The target was a nuclear transport factor 2 family protein from Micrococcales: MLDSDLIARVAALEAKEEVRATIAHYNTIADEMKALDHLMDMFTDDAVVYSSSGKLAGRVAIEKFFRRAFDGGTEFNQHYVTNQVVDILPNGFARHRAYFVALQGSQGESKIILGQYDDRLVRTNQGWKFSSKVHAILGVTTPEAGWAHGFAETSPE

The starting design was an 86-residue minibinder: GIRIKKDDDVIYATVDFEDEDVDEDTKVEGVAIRKLSDNELVLRLLNSRFNVIATIRVRLEDNEWKIIKYDGQPIPGLELQIPVKL

Predicted structure:
Amino acid sequence: MLDSDLIARVAALEAKEEVRATIAHYNTIADEMKALDHLMDMFTDDAVVYSSSGKLAGRVAIEKFFRRAFDGGTEFNQHYVTNQVVDILPNGFARHRAYFVALQGSQGESKIILGQYDDRLVRTNQGWKFSSKVHAILGVTTPEAGWAHGFAETSPE
Amino acid sequence: GIRIKKDDDVIYATVDFEDEDVDEDTKVEGVAIRKLSDNELVLRLLNSRFNVIATIRVRLEDNEWKIIKYDGQPIPGLELQIPVKL
Repeated sequence: MLDSDLIARVAALEAKEEVRATIAHYNTIADEMKALDHLMDMFTDDAVVYSSSGKLAGRVAIEKFFRRAFDGGTEFNQHYVTNQVVDILPNGFARHRAYFVALQGSQGESKIILGQYDDRLVRTNQGWKFSSKVHAILGVTTPEAGWAHGFAETSPE
Repeated sequence: GIRIKKDDDVIYATVDFEDEDVDEDTKVEGVAIRKLSDNELVLRLLNSRFNVIATIRVRLEDNEWKIIKYDGQPIPGLELQIPVKL
């Protein structure tokens, strides 16, 4: 009785760590902007991505989005994920919520993007894959403008 | 125009403008949505490089979403379709 409860608790902790590692791997691949086929392997066939570009349903739409992003001229791209909450759900599912900060650079311009993830994942024989990914952008600024003004609902006067 | 939609708890936008004779810097490619309350949204219209073209604050008044503040250049053909209940 005590042993089975402990085994279940350890399994839950291991699953949470695996999910966090999956998110880190996703961002590493996406930030390198080179291995599109490996990035696409992290999604289920019927996955949905919600982004500022809208709802991207299925592998074809998701692949086009990432191909455009990889080919878009970004020279520096790094996502830092924080405040992670992972919930292990029944039937091999998980939910991952987090904040992210993305630093992007191209053509001498630097950008800071603030946003949030709200992801659903399913465990497969190849590891965890995204079944749904919400990429919510809350603000975009530059180092020069900073963030004292950058995320106001409308332009400050 | 811009159509706001909701799947369960996820609010997102689709962007579909009939006139495509605009330069890349002023072409709306996406919308960053911030829900302030059940009756107020802030929409940040983004080009392909994630630069903010315009920021629009909308409020639900008398079952109609109204623009209460607009910052940025006018966008030809801009129409906002927002469900009364989000």

The target site included strands bearing Tyr50, Lys55, Val134 and Ile137, a loop at Ser52, a neighboring helix and a tail running from Phe151 to Glu157. At the outset, binder Asp7, Val10 and Tyr12 gathered around target Tyr50, while the binder's third strand made a backbone hydrogen bond with target Ser52. All structures and binding effects described here were computed, not measured.

## Design 1: V31I

V31I enlarged binder Val31, whose backbone bonded to that of target Ser52. The calculation had no real preference, so the parent sequence, meaning the best design so far, was kept. Ile31 preserved the bond, which needs no particular side chain. Elsewhere, binder Phe50 gained contact with target Lys111 and Ile113, while binder Arg44 lost its hydrogen bond to target Phe151.

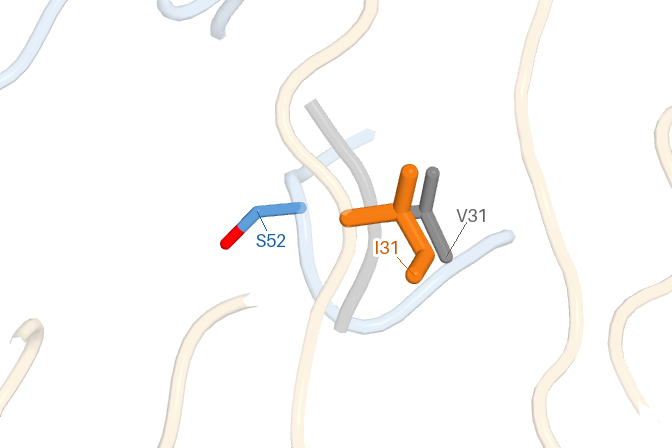
V31I beside target Ser52, with the old side chain gray, the new one orange and the target blue. Each close-up shows one of several predicted models, with close polar atoms joined by dashes; the text counts only contacts that most of the models share.

## Design 2: D7L, V31L, R49E

D7L removed a first-strand aspartate that hydrogen-bonded to target Tyr50 and formed a salt bridge with target Lys55. V31L and R49E changed residues whose backbones bonded to target Ser52 and Lys111, respectively. The design was predicted to bind far worse and was dropped. No reliable binding arrangement emerged. Losing the aspartate's charge was a plausible cause, but the three effects could not be separated.

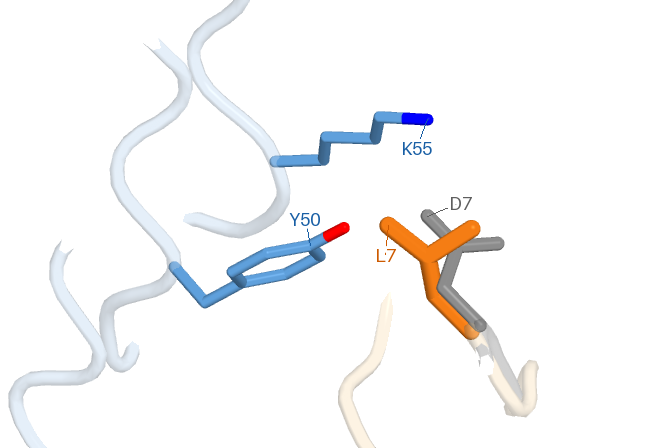
D7L overlaid on the parent's pose, with target Tyr50 and Lys55.

## Design 3: A32P, K69R

A32P replaced a third-strand alanine resting on target Ile137. K69R replaced a sixth-strand lysine that lay against target Thr154 and bonded to the backbone of target Ser155. The calculation strongly disfavored the pair, and neither was kept. The binder could not be placed with confidence. Proline lacks a backbone amide hydrogen and often disrupts strands, making it the likelier culprit, though it was not tested alone.

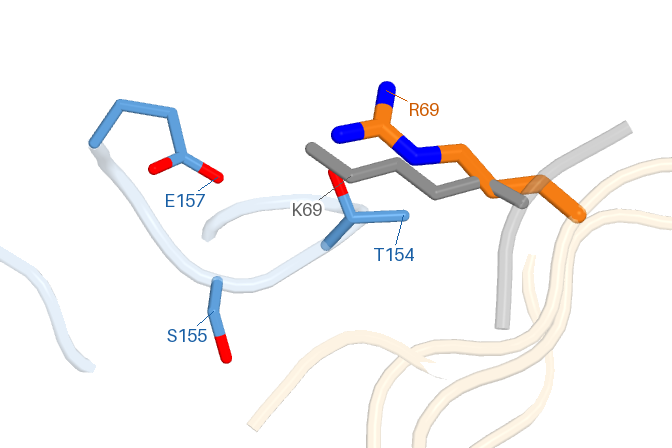
K69R overlaid on the parent's pose, with target Thr154, Ser155 and Glu157.

## Design 4: D7R, D71E

D7R reversed the charge facing target Tyr50 and Lys55, and D71E lengthened a sixth-strand residue that grazed target Ser155. Predicted binding was far worse, so the parent sequence stood. The binder shifted, bringing its Arg7 against target Tyr50, Ser132 and Val134 and near the like charge of target Arg120. Binder Tyr12 left target Gly54 and Lys55, and binder Glu71 found no lasting partner. The lost salt bridge may have helped hold the original alignment.

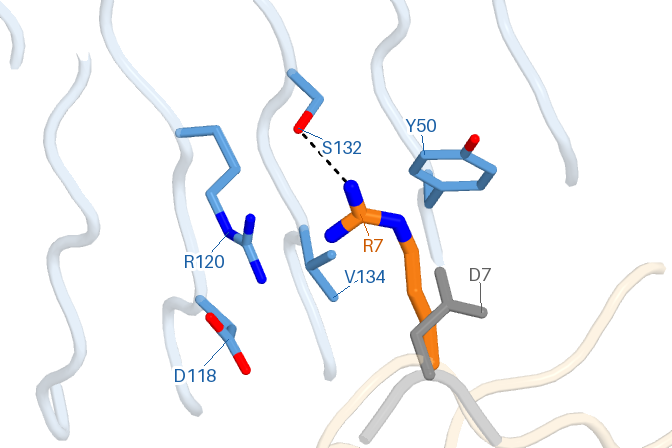
D7R with target Tyr50, Asp118, Arg120, Ser132 and Val134, the parent binder overlaid on the new pose.

## Design 5: S48F

S48F put an aromatic ring on a binder loop, where serine had made no consistent contact with the target. This design was predicted to bind better and became the parent sequence. Phe48 packed against target Arg68 and Gly72, and binder Phe50 gained contact with target Ile113. The large ring probably buried surface around the target helix that serine could not reach.

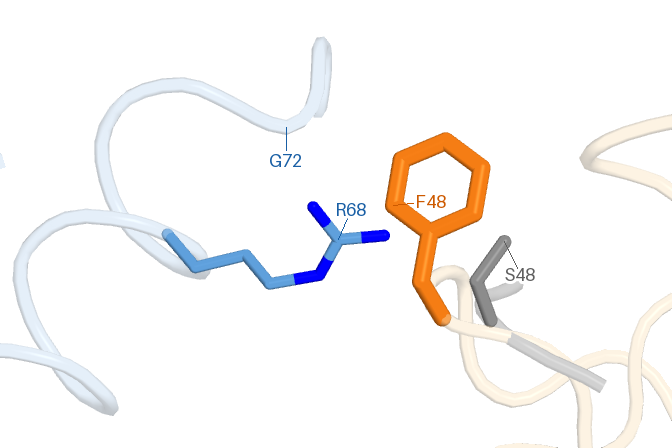
S48F with target Arg68 and Gly72.

## Design 6: F50L, T55V

F50L trimmed the loop residue lying on target Ile113 and Ile137, while T55V changed a fifth-strand threonine with no stable target contact. The calculation favored the pair, and both were carried forward. Leu50 kept contact with target Ile137, Val55 settled against target Thr154, and binder Lys69 gained a hydrogen bond to that same threonine. Exchanging a hydroxyl for a methyl may have improved packing against the tail, although either mutation could have supplied the gain.

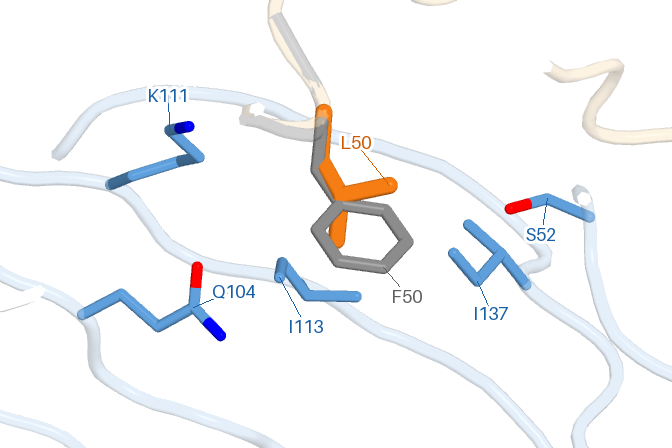
F50L with target Ser52, Gln104, Lys111, Ile113 and Ile137.

## Design 7: T14D

T14D added a negative charge on the binder's second strand, where Thr14 had no regular target partner. Predicted binding was essentially unchanged, and the mutation was not retained. Asp14 also stayed clear of the target, which probably explained the tolerance, although binder Lys69 lost its hydrogen bond to target Thr154.

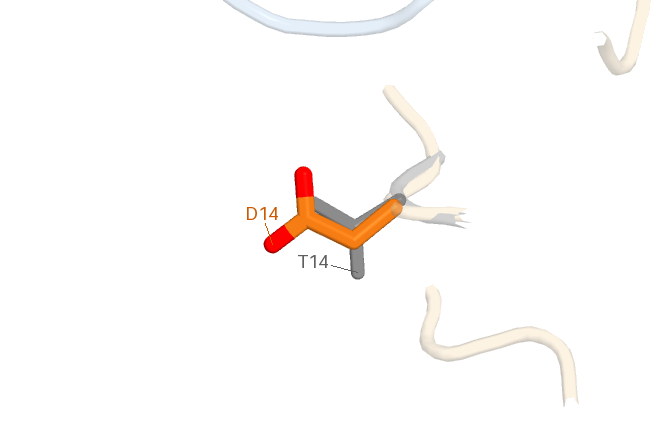
T14D, with no target residue near enough to be drawn.

## Design 8: D7W, V42N, V55N

D7W put a bulky ring in place of the aspartate engaging target Tyr50 and Lys55. V42N and V55N replaced strand valines that touched target Ala152 and Thr154, respectively. The combination was heavily disfavored by the calculation and discarded. Trp7 lay against target Asp118, Arg120 and Val134, binder Val10 left target Tyr50, and neither asparagine held the tail firmly. A new backbone bond between binder Ile33 and target Ile137 apparently could not offset disruption in both regions.

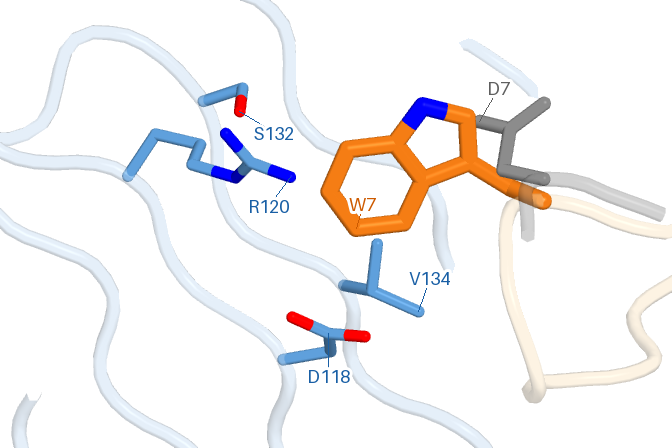
D7W with target Asp118, Arg120, Ser132 and Val134, the parent binder overlaid on the new pose.

## Design 9: G30A, A32T

G30A and A32T added bulk to the third strand, where binder Gly30 skimmed target Ser52 and Ser53 and binder Ala32 met target Ile137. The design was predicted to bind worse and was set aside. Ala30 now packed against target Ser52, Thr32 still met target Ile137, and binder Asp71 lost contact with target Thr154. These contacts did not clearly explain the decline, though crowding along the strand was possible.

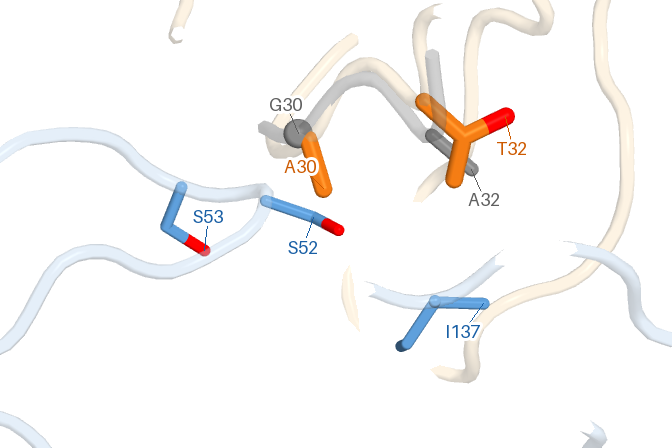
A32T and G30A with target Ser52, Ser53 and Ile137.

## Design 10: Y12E, K69Y

Y12E removed a second-strand ring covering target Tyr50, Gly54 and Lys55, and K69Y replaced the lysine bonded to target Thr154. The calculation disfavored this design, leaving the parent sequence in place. Glu12 still touched target Tyr50 and Lys55, and Tyr69 spread across target Glu153, Thr154 and Ser155. However, binder Asp7 lost its hydrogen bond and salt bridge. A second carboxylate nearby may have displaced it, outweighing gains such as a salt bridge from binder Arg44 to target Glu153.

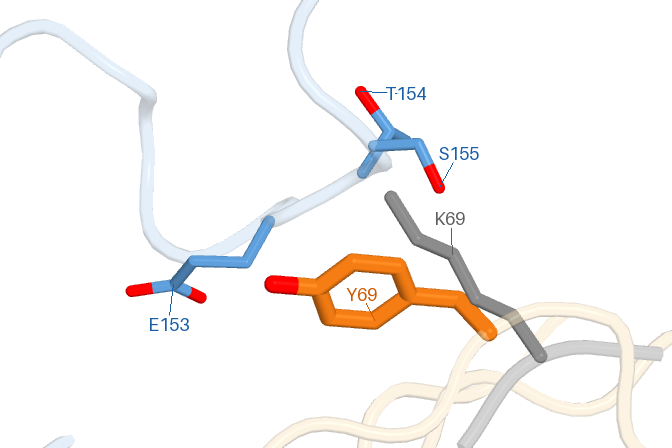
K69Y with target Glu153, Thr154 and Ser155.

## Design 11: D7N

D7N exchanged the carboxylate facing target Tyr50 and Lys55 for a neutral amide of similar size. The design was predicted to bind far worse, so aspartate stayed. Asn7 only brushed target Tyr50, with both the hydrogen bond and the salt bridge gone. Because this lone mutation largely preserved shape, it gave the clearest evidence that the negative charge mattered here.

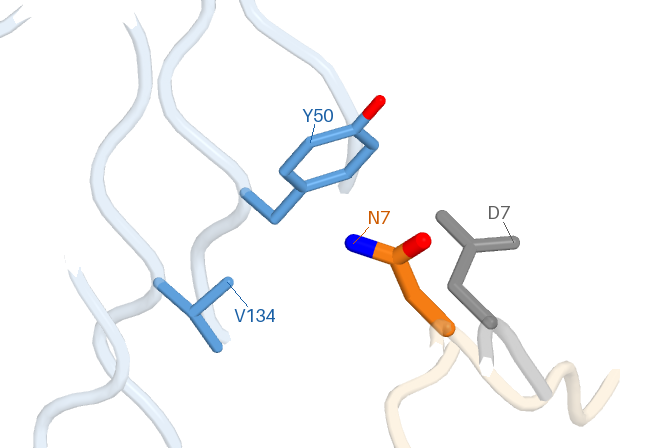
D7N with target Tyr50 and Val134, the parent binder overlaid on the new pose.

## Design 12: V10I, I11L, A32G

V10I enlarged a second-strand valine touching target Tyr50 and Val134, I11L changed its uninvolved neighbor, and A32G removed the methyl resting on target Ile137. The calculation put the design about level with the parent sequence, which was retained. Ile10 kept the same partners, Leu11 gained none, and Gly32 made only glancing contact. Binder Arg44 reached target Leu138 and Gly139, so small gains and losses may have canceled.

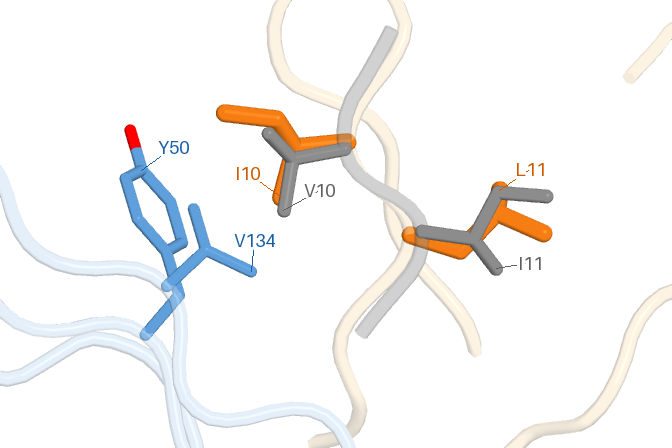
V10I and I11L with target Tyr50 and Val134.

## Design 13: L46V, D71L

L46V shortened a fourth-strand leucine lightly touching target Ser52, Ile137 and Val140. D71L replaced the aspartate lying along target Thr154, Ser155 and Pro156. Little changed in predicted binding, and neither mutation was adopted. Both new side chains made only faint contact, and binder Leu36, Arg44 and Lys69 lost interactions with the tail. Those particular interactions seemed dispensable, or were offset by new packing of binder Arg44 against target Gly139.

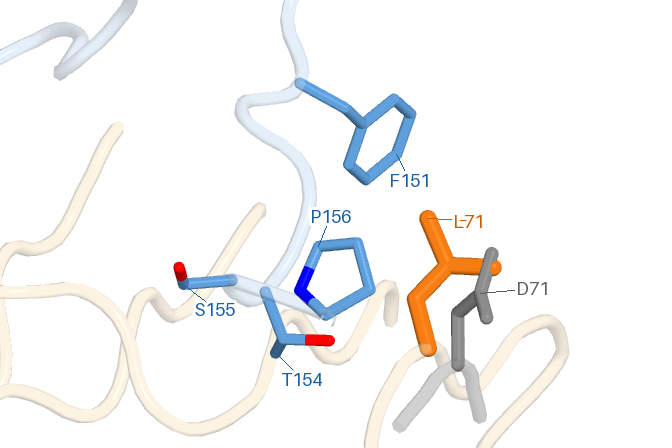
D71L with target Phe151, Thr154, Ser155 and Pro156.

## Design 14: V10I, R34V, R49A

V10I again altered the valine on target Tyr50 and Val134. R34V replaced a third-strand arginine lying against target Phe151, and R49A shortened the loop residue whose backbone bonded to target Lys111. The design was favored by the calculation, and all three mutations entered the parent sequence. Ile10 and Ala49 kept the existing contacts, Val34 met target Leu138, and binder Phe48 gained target Phe65 and Ala69.

Valine suits both a strand and a nonpolar partner, and removing a positive charge near target Lys111 may also have helped. V10I had appeared in a neutral design, which pointed toward the arginine replacements without isolating either.

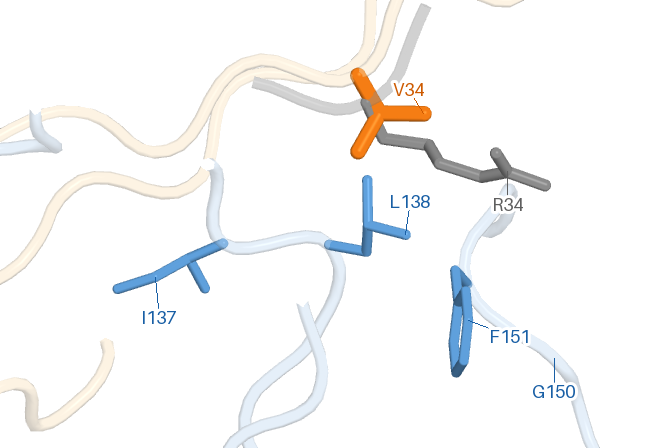
R34V with target Ile137, Leu138, Gly150 and Phe151.

## Design 15: K27P, L50Q

K27P changed a loop lysine with no persistent target contact, and L50Q put a polar amide where leucine lay against target Ile113 and Ile137. Binding was predicted to be far worse, and both were rejected. Pro27 stayed off the target, Gln50 only skimmed its surroundings, and binder Phe48 lost target Phe65 and Ala69. Glutamine probably suited the nonpolar patch poorly, although an effect of proline on the backbone could not be excluded.

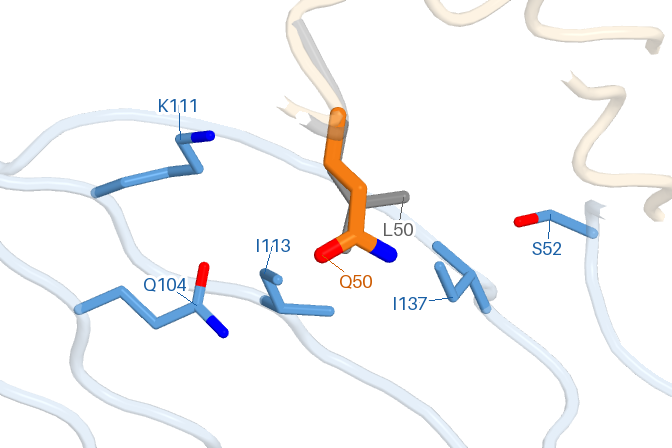
L50Q with target Ser52, Gln104, Lys111, Ile113 and Ile137.

## The final design and the target's preferences

Design 14 was the best overall, carrying V10I, R34V, S48F, R49A, F50L and T55V. It was predicted to bind far better than the starting design, with a confidently modelled interface.

Its sequence was: GIRIKKDDDIIYATVDFEDEDVDEDTKVEGVAIVKLSDNELVLRLLNFALNVIAVIRVRLEDNEWKIIKYDGQPIPGLELQIPVKL

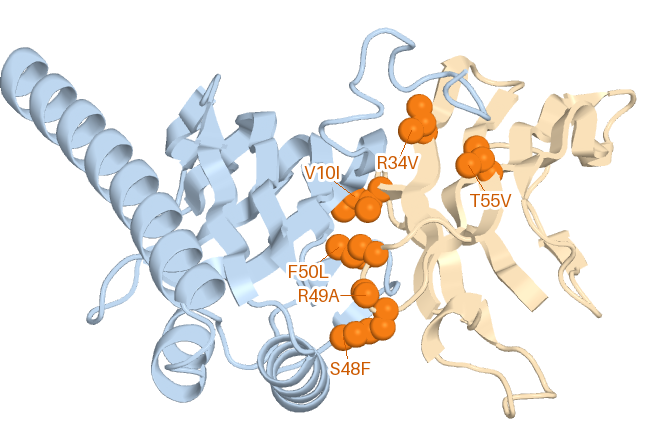
The final complex, with the target pale blue, the binder pale orange and side chains that differ from the start as orange spheres.

The predictions favored aspartate at binder position 7, paired with target Tyr50 and Lys55 and flanked by valine or isoleucine at 10 and tyrosine at 12. In the binder loop, they favored phenylalanine at 48 against the target helix and a nonpolar residue such as leucine at 50 against target Ile113 and Ile137. Valines at binder positions 34 and 55, facing target Leu138 and Thr154, and alanine at 49 were also favored, though only in combination with other mutations. Binder positions 31 and 49 contributed backbone bonds to target Ser52 and Lys111, while 14, 46 and 71 tolerated some change.

The clearest thing to avoid was replacing binder Asp7, since every design that did so was strongly disfavored. With less certainty, because the mutations came in groups, the predictions also argued against proline or added bulk around binder positions 30 and 32, glutamate at 12, larger residues at 69, and polar amides at the packing positions 42, 50 and 55.